The target is an ABC transporter substrate-binding protein from Mycobacterium, possibly a single domain of it: MTIDRSPSNASTLASADVEHAASFVTRVLGPLAAADEDTYRVATTLAVYLQENRSRARAARRLTVHPNTVSYRVNQAERILGRSIDTDTLELSVALALLPALPRLAHRHATEL

The starting binder is a nanobody, numbered sequentially along its chain: QVQLVESGGGLVQAGGSLRLSCAASGYTFGDYPMGWFRQAPGKEREGVAAMASLLGITLYADSVKGRFTISRDKGKNTVYLQMDSLKPEDTATYYCAAADPGTFRREYQHWGQGTQVTVSS

Here is the predicted structure of the unmutated complex.
Amino acid sequence: MTIDRSPSNASTLASADVEHAASFVTRVLGPLAAADEDTYRVATTLAVYLQENRSRARAARRLTVHPNTVSYRVNQAERILGRSIDTDTLELSVALALLPALPRLAHRHATEL
Amino acid sequence: QVQLVESGGGLVQAGGSLRLSCAASGYTFGDYPMGWFRQAPGKEREGVAAMASLLGITLYADSVKGRFTISRDKGKNTVYLQMDSLKPEDTATYYCAAADPGTFRREYQHWGQGTQVTVSS
Repeated sequence: MTIDRSPSNASTLASADVEHAASFVTRVLGPLAAADEDTYRVATTLAVYLQENRSRARAARRLTVHPNTVSYRVNQAERILGRSIDTDTLELSVALALLPALPRLAHRHATEL
Repeated sequence: QVQLVESGGGLVQAGGSLRLSCAASGYTFGDYPMGWFRQAPGKEREGVAAMASLLGITLYADSVKGRFTISRDKGKNTVYLQMDSLKPEDTATYYCAAADPGTFRREYQHWGQGTQVTVSS
């Protein structure tokens, strides 16, 4: 499952993709993108929960935590985001997928914290 | 448990091409972001390219965009870096790395040993 790997005119935008990806993640996640371990644990839990189609049980199994921990962290993520995650989560899912790939790649992301 | 082994480095003239390979074991395809980093003598290690798991989105540093291409062959658990139009400033040790979100640390936790790329003028 790969996006077209043959860059075309878009390869001129590949470096902007890193900086634009970092800006996008910051815009979409806000404080949820913070680098501290507690906040990252919340973000990671939300990411897995959404990947598992909002199944607390499957997310808990994948993360090796209790389902109540998943519920607690998802509620915390909603409070940090200031929104429900019941609908309109495409941008959120993309931002959460990008977050673990960005360390040491995006200078703006590293310096703005 | 995750092991990453780079290969494909060498000496090449400016304008030339090289293809780096990173063989991964213990890594499930699509589960972990993977990236290429490089470090020249006396310089800090810098990110070159990464492939995020979701939809295979690729990210590139400004200095290599349009010249380098990251790709993956999930049948062999191998990630590649095709490097074209090489310049002397691309001379560095290149490292493959993988991030494991399940560790709850925002870092690339798994690193290969590195492969040397030297670009002569």

All structures and outcomes here are computed rather than measured, with effects on binding inferred from the scoring of predicted complexes.

The first mutant combines L59H in CDR2 with P101K and R106W in CDR3. In the starting design, which is the parent, L59 rests on target L98 and P101 on target P100, while R106 hydrogen-bonds to the backbone of target A33 and lies against several residues, including Y40 and L99. The mutant is far inferior by the score, with no reliable pose. Polar groups at nonpolar contacts or the bulky indole could be responsible.

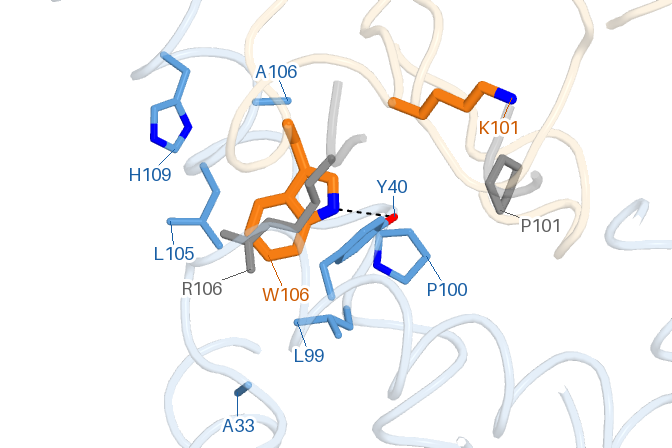
R106W and P101K near target Y40, L99 and P100, with old side chains gray, new ones orange and target residues blue. Throughout, dashed lines are the polar contacts of just the one model drawn; some don't hold up in repeat predictions, and the text doesn't count them.

T58G removes a CDR2 side chain that makes no persistent target contact. By the score this mutant is far superior, and it becomes the parent. The pose shifts, and G58 forms backbone hydrogen bonds with target A14 and A16. Binder D31 gains a salt bridge to target R62, while binder R105 loses one to target E37. Glycine probably lets CDR2 settle closely along the target's strand.

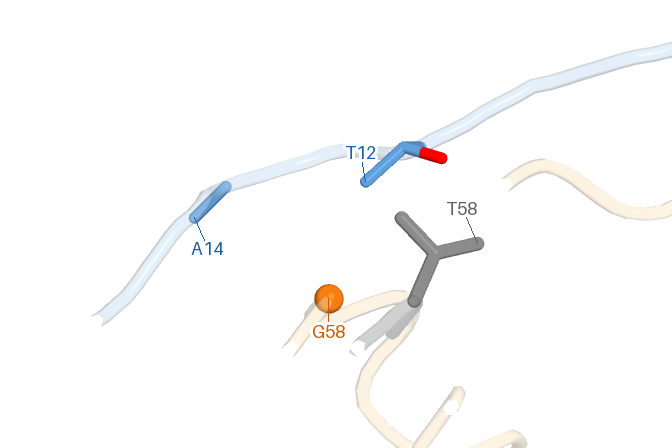
T58G beside target T12 and A14.

G58S puts a small side chain on the residue now paired with target A14 and A16. The result is inferior by the score. Serine keeps both backbone bonds, but binder G56 loses its bond to target L13, and M51 and L55 lose packing contacts. Even a small side chain appears to disturb the surrounding loop.

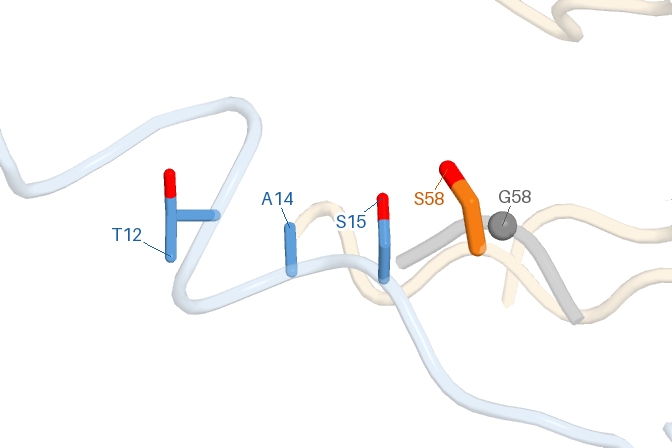
G58S with target T12, A14 and S15.

Y32R, L59I and F104M are made together. Y32 in CDR1 has no lasting contact, L59 lies on target V18 and L98, and F104 in CDR3 leans on target R41. The score ranks this mutant as inferior. R32 remains unengaged, M104 still meets R41, and I59 additionally reaches target A21, L102 and L105. These contacts do not explain the decline, and no single substitution can be blamed.

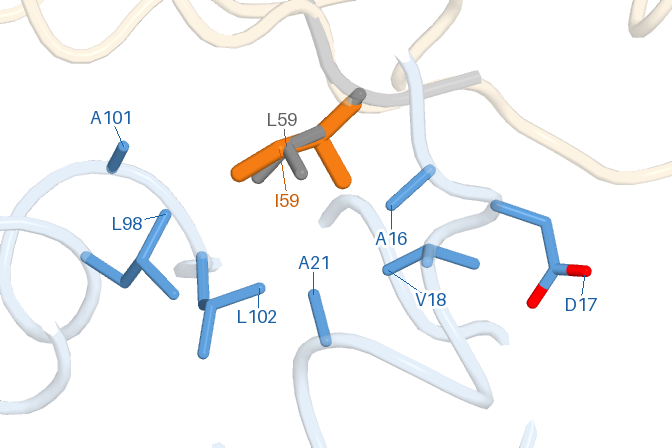
L59I among target V18, A21, L98 and L102.

A52V enlarges a CDR2 residue that only grazes target A97 and L98. The mutant is superior by the score and replaces the parent. Valine packs against A97, although binder I57 loses contact with target L98 and binder R72 loses a backbone bond to target S11. The added methyl groups plausibly fill a small gap over the nonpolar helix face.

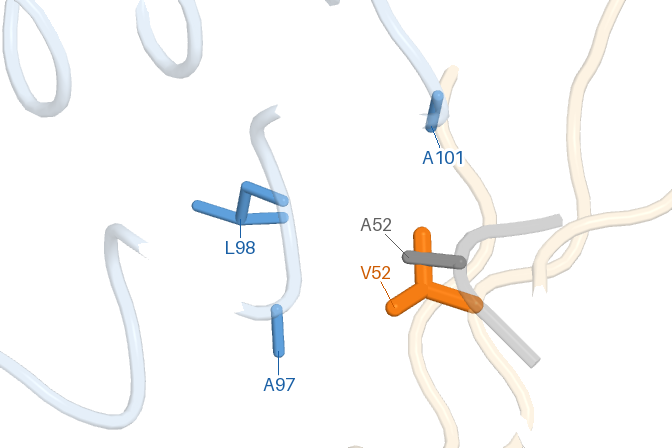
A52V facing target A97, L98 and A101.

E107L replaces a CDR3 glutamate that is only marginally in contact with target P103 and R104. This proves far inferior by the score, and no dependable pose emerges. The acid may complement the nearby arginine or support the shape of CDR3, though neither role is demonstrated.

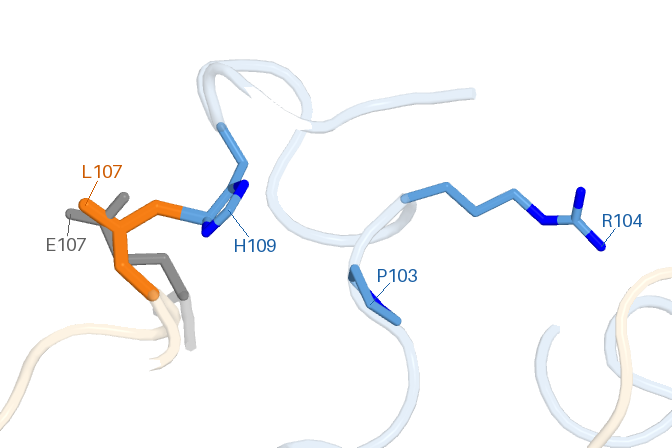
E107L near target P103, R104 and H109.

E107A shortens the same glutamate at the edge of target P103 and R104. It too is far inferior by the score. Alanine still just brushes those residues, and the pose shifts, bringing binder L59 against target L102 and binder Y108 against target R104. Since both large and small nonpolar replacements fare poorly, loss of the glutamate itself is the likelier cause.

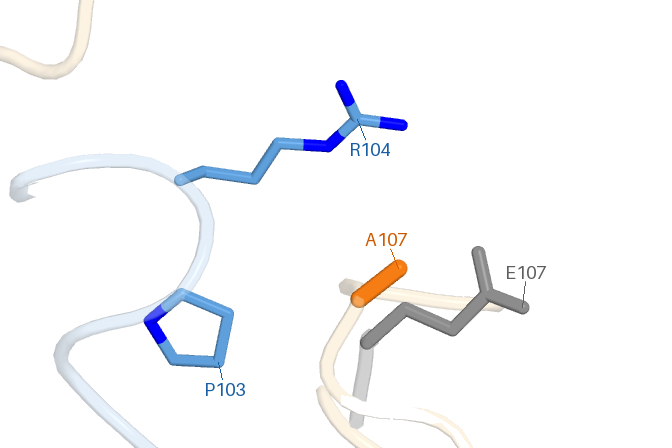
E107A beside target P103 and R104.

G58R places a long, charged side chain where glycine bonds to target A14 and A16. The score finds it inferior to the parent. The bonds persist and arginine packs on target L13, but binder K65 leaves target D17. The added contact apparently does not offset the cost of a side chain here.

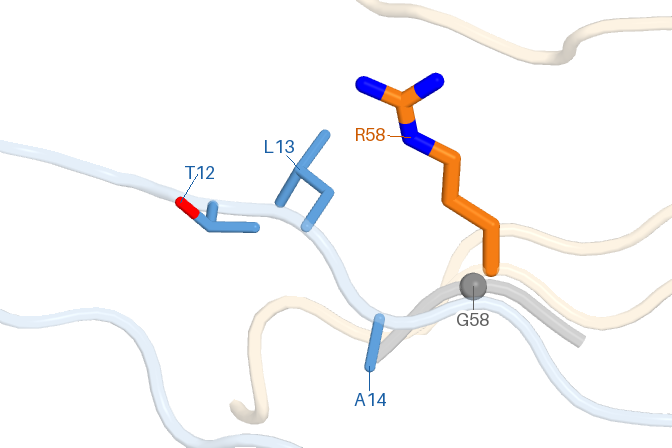
G58R with target T12, L13 and A14.

R106P replaces the CDR3 arginine that hydrogen-bonds to the backbone of target A33 and L113 and lies against A35, Y40, P103 and L113. Mutant and parent are comparable by the score, so the parent stays. Proline keeps only the contacts with A35 and Y40. Elsewhere, binder M51, K74 and R105 gain contacts while V52 loses target A97. The arginine's hydrogen bonds thus seem dispensable, perhaps because these gains compensate.

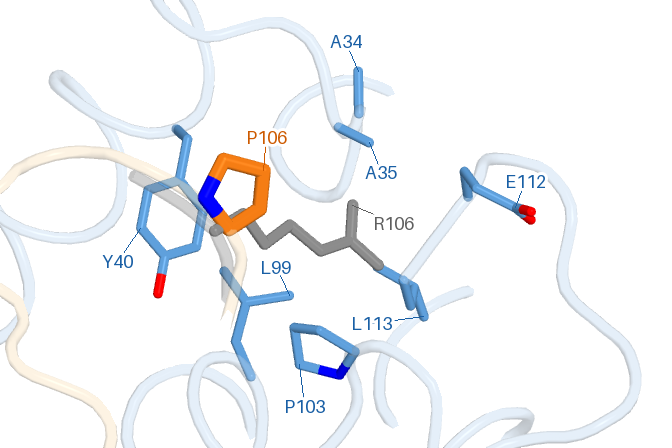
R106P near target A35, Y40, P103 and L113.

A50M lengthens a CDR2 residue that lightly touches target A101 and L105. The outcome is far inferior by the score. Methionine packs on both, but the pose shifts and binder K65 parts from target D17. There is probably too little room for it without displacing the binder.

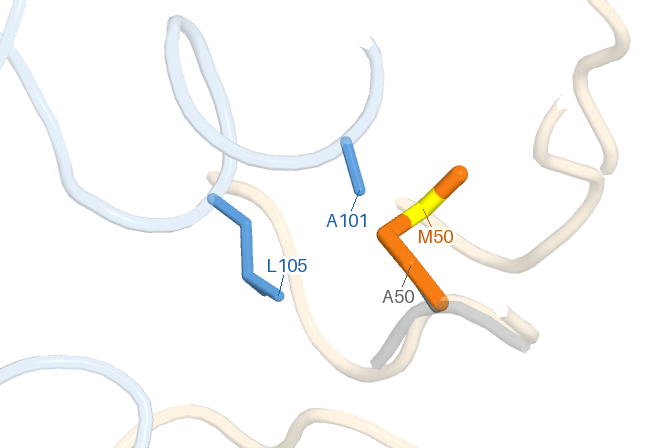
A50M facing target A101 and L105.

A50I tries a branched side chain at the same light contact with target A101 and L105. By the score it is inferior, though less severely than A50M. Isoleucine packs on A101, while binder V52 loses target A97 and binder K65 loses target D17. Both substitutions suggest that bulk here spoils neighboring contacts.

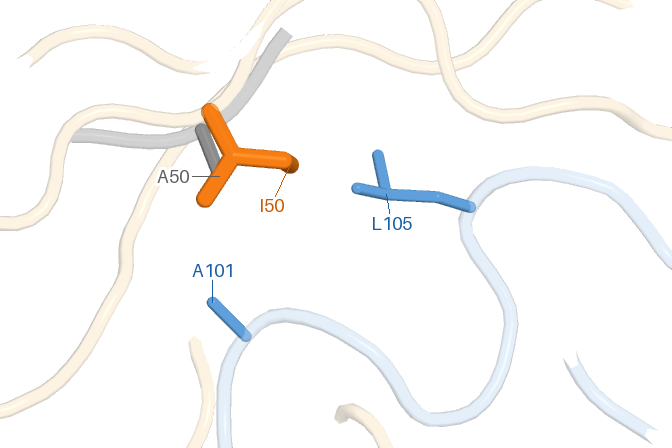
A50I facing target A101 and L105.

Y108L replaces a CDR3 tyrosine that rests on target A101 and hydrogen-bonds to its backbone. This mutant is far inferior by the score and cannot be placed with confidence. Leucine has neither the ring nor the hydroxyl, so tyrosine's combination of packing and hydrogen bonding probably anchors the loop.

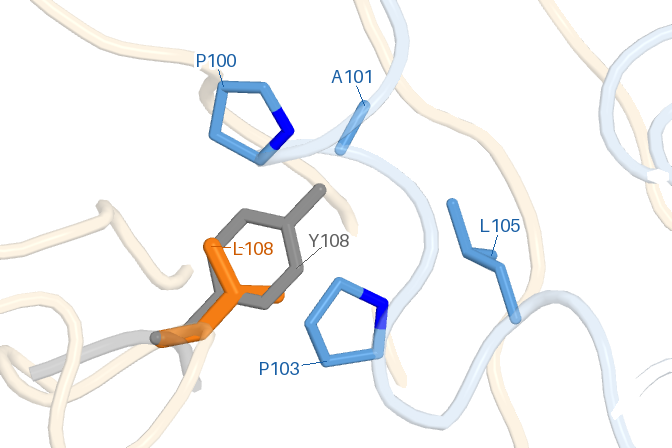
Y108L, laid onto the parent's pose, near target P100, A101 and P103.

G58T restores the original threonine opposite target A14 and A16, now alongside V52. The reversion is inferior by the score. Threonine keeps the backbone pairing and adds a hydrogen bond to A14. Despite some new packing elsewhere, binder V52, L59 and K65 lose target A97, A21 and D17, respectively. Glycine's advantage therefore seems to lie in the fit of its neighbors, since every residue tried can form the pairing.

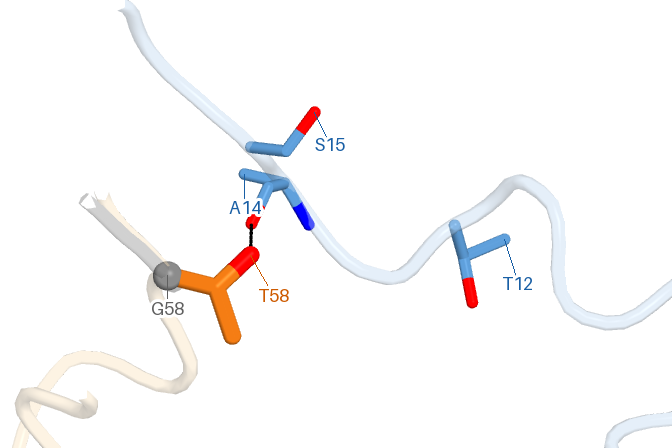
G58T with target T12, A14 and S15.

P33Y, L54S and F104T alter all three CDRs. In the parent, P33 lies on target P100 and A101, L54 on target Q51, and F104 on target R41, T44, L63 and V65. The combination is inferior by the score. In a shifted pose, Y33 keeps proline's contacts and hydrogen-bonds to the backbone of target A97, S54 only skims A97, and T104 retains just R41. Losing the broad aromatic contact is a plausible cause, though it is not isolated.

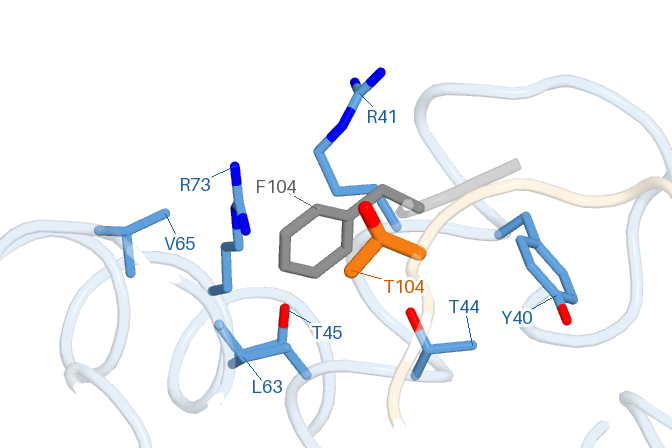
F104T among target R41, T44, L63 and V65.

L55G, R105F and E107L form another mutant. L55 in CDR2 covers target V94, A97 and L98, whereas in CDR3, R105 scarcely meets target E37 and Y40, and E107 grazes target P103 and R104. The score marks it as far inferior, and no trustworthy pose is found. E107L alone has this effect, so the cost of the other substitutions is unknown.

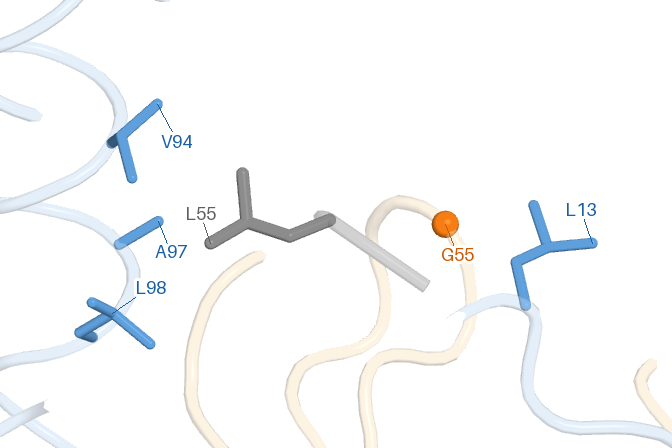
L55G, laid onto the parent's pose, near target V94, A97 and L98.

P33Y and L54S are next combined with I57L in CDR2. P33 contacts target P100 and A101, L54 contacts target Q51, and I57 sits loosely by target T12, A14 and A16. This mutant is superior by the score, and all three substitutions are kept. Y33 hydrogen-bonds to the backbone of target A97 and packs on A97, P100 and A101, while S54 makes little contact. L57 lies along target A14, S15 and A16. The earlier mutant sharing P33Y and L54S had F104T instead of I57L, so retaining phenylalanine, adding leucine, or both likely account for the difference.

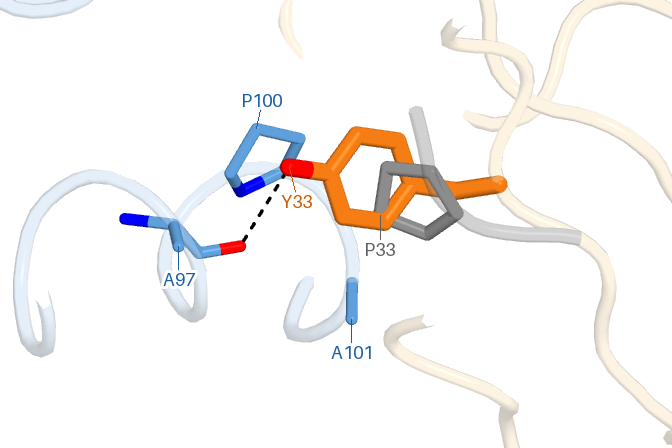
P33Y against target A97, P100 and A101.

The best design overall carries P33Y, A52V, L54S, I57L and T58G, has a confidently predicted interface, and is far superior to the start by the score: QVQLVESGGGLVQAGGSLRLSCAASGYTFGDYYMGWFRQAPGKEREGVAAMVSSLGLGLYADSVKGRFTISRDKGKNTVYLQMDSLKPEDTATYYCAAADPGTFRREYQHWGQGTQVTVSS

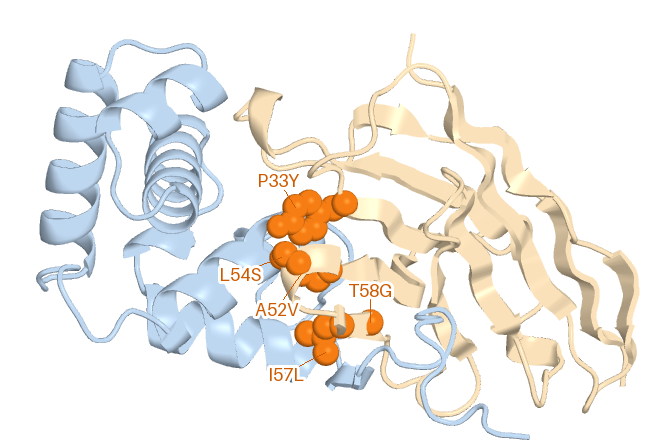
The final complex, with the target pale blue, the binder pale orange and side chains differing from the start as orange spheres.

Against this target, the predictions favor a binder that pairs its backbone with the target from A14 to V18, using G56, G58 and Y60, with glycine the preferred residue at 58. They also favor well-fitted nonpolar side chains over the target surface from V94 to L105: a small alanine at binder position 50, valine at 52, and the leucines retained at 55 and 59. Binder Y108 packs on the target helix and hydrogen-bonds to its backbone. Y33 does likewise and L57 covers the target strand, although these two are supported only in combination. In CDR3, the predictions favor keeping E107 despite its sparse contacts and, less certainly, the aromatic F104 against target R41, T44 and L63, while position 106 tolerates arginine or proline. The changes to avoid are a side chain at 58, added bulk at 50, a nonpolar residue at 107 and loss of the tyrosine at 108, even where a substitution offers a new contact of its own.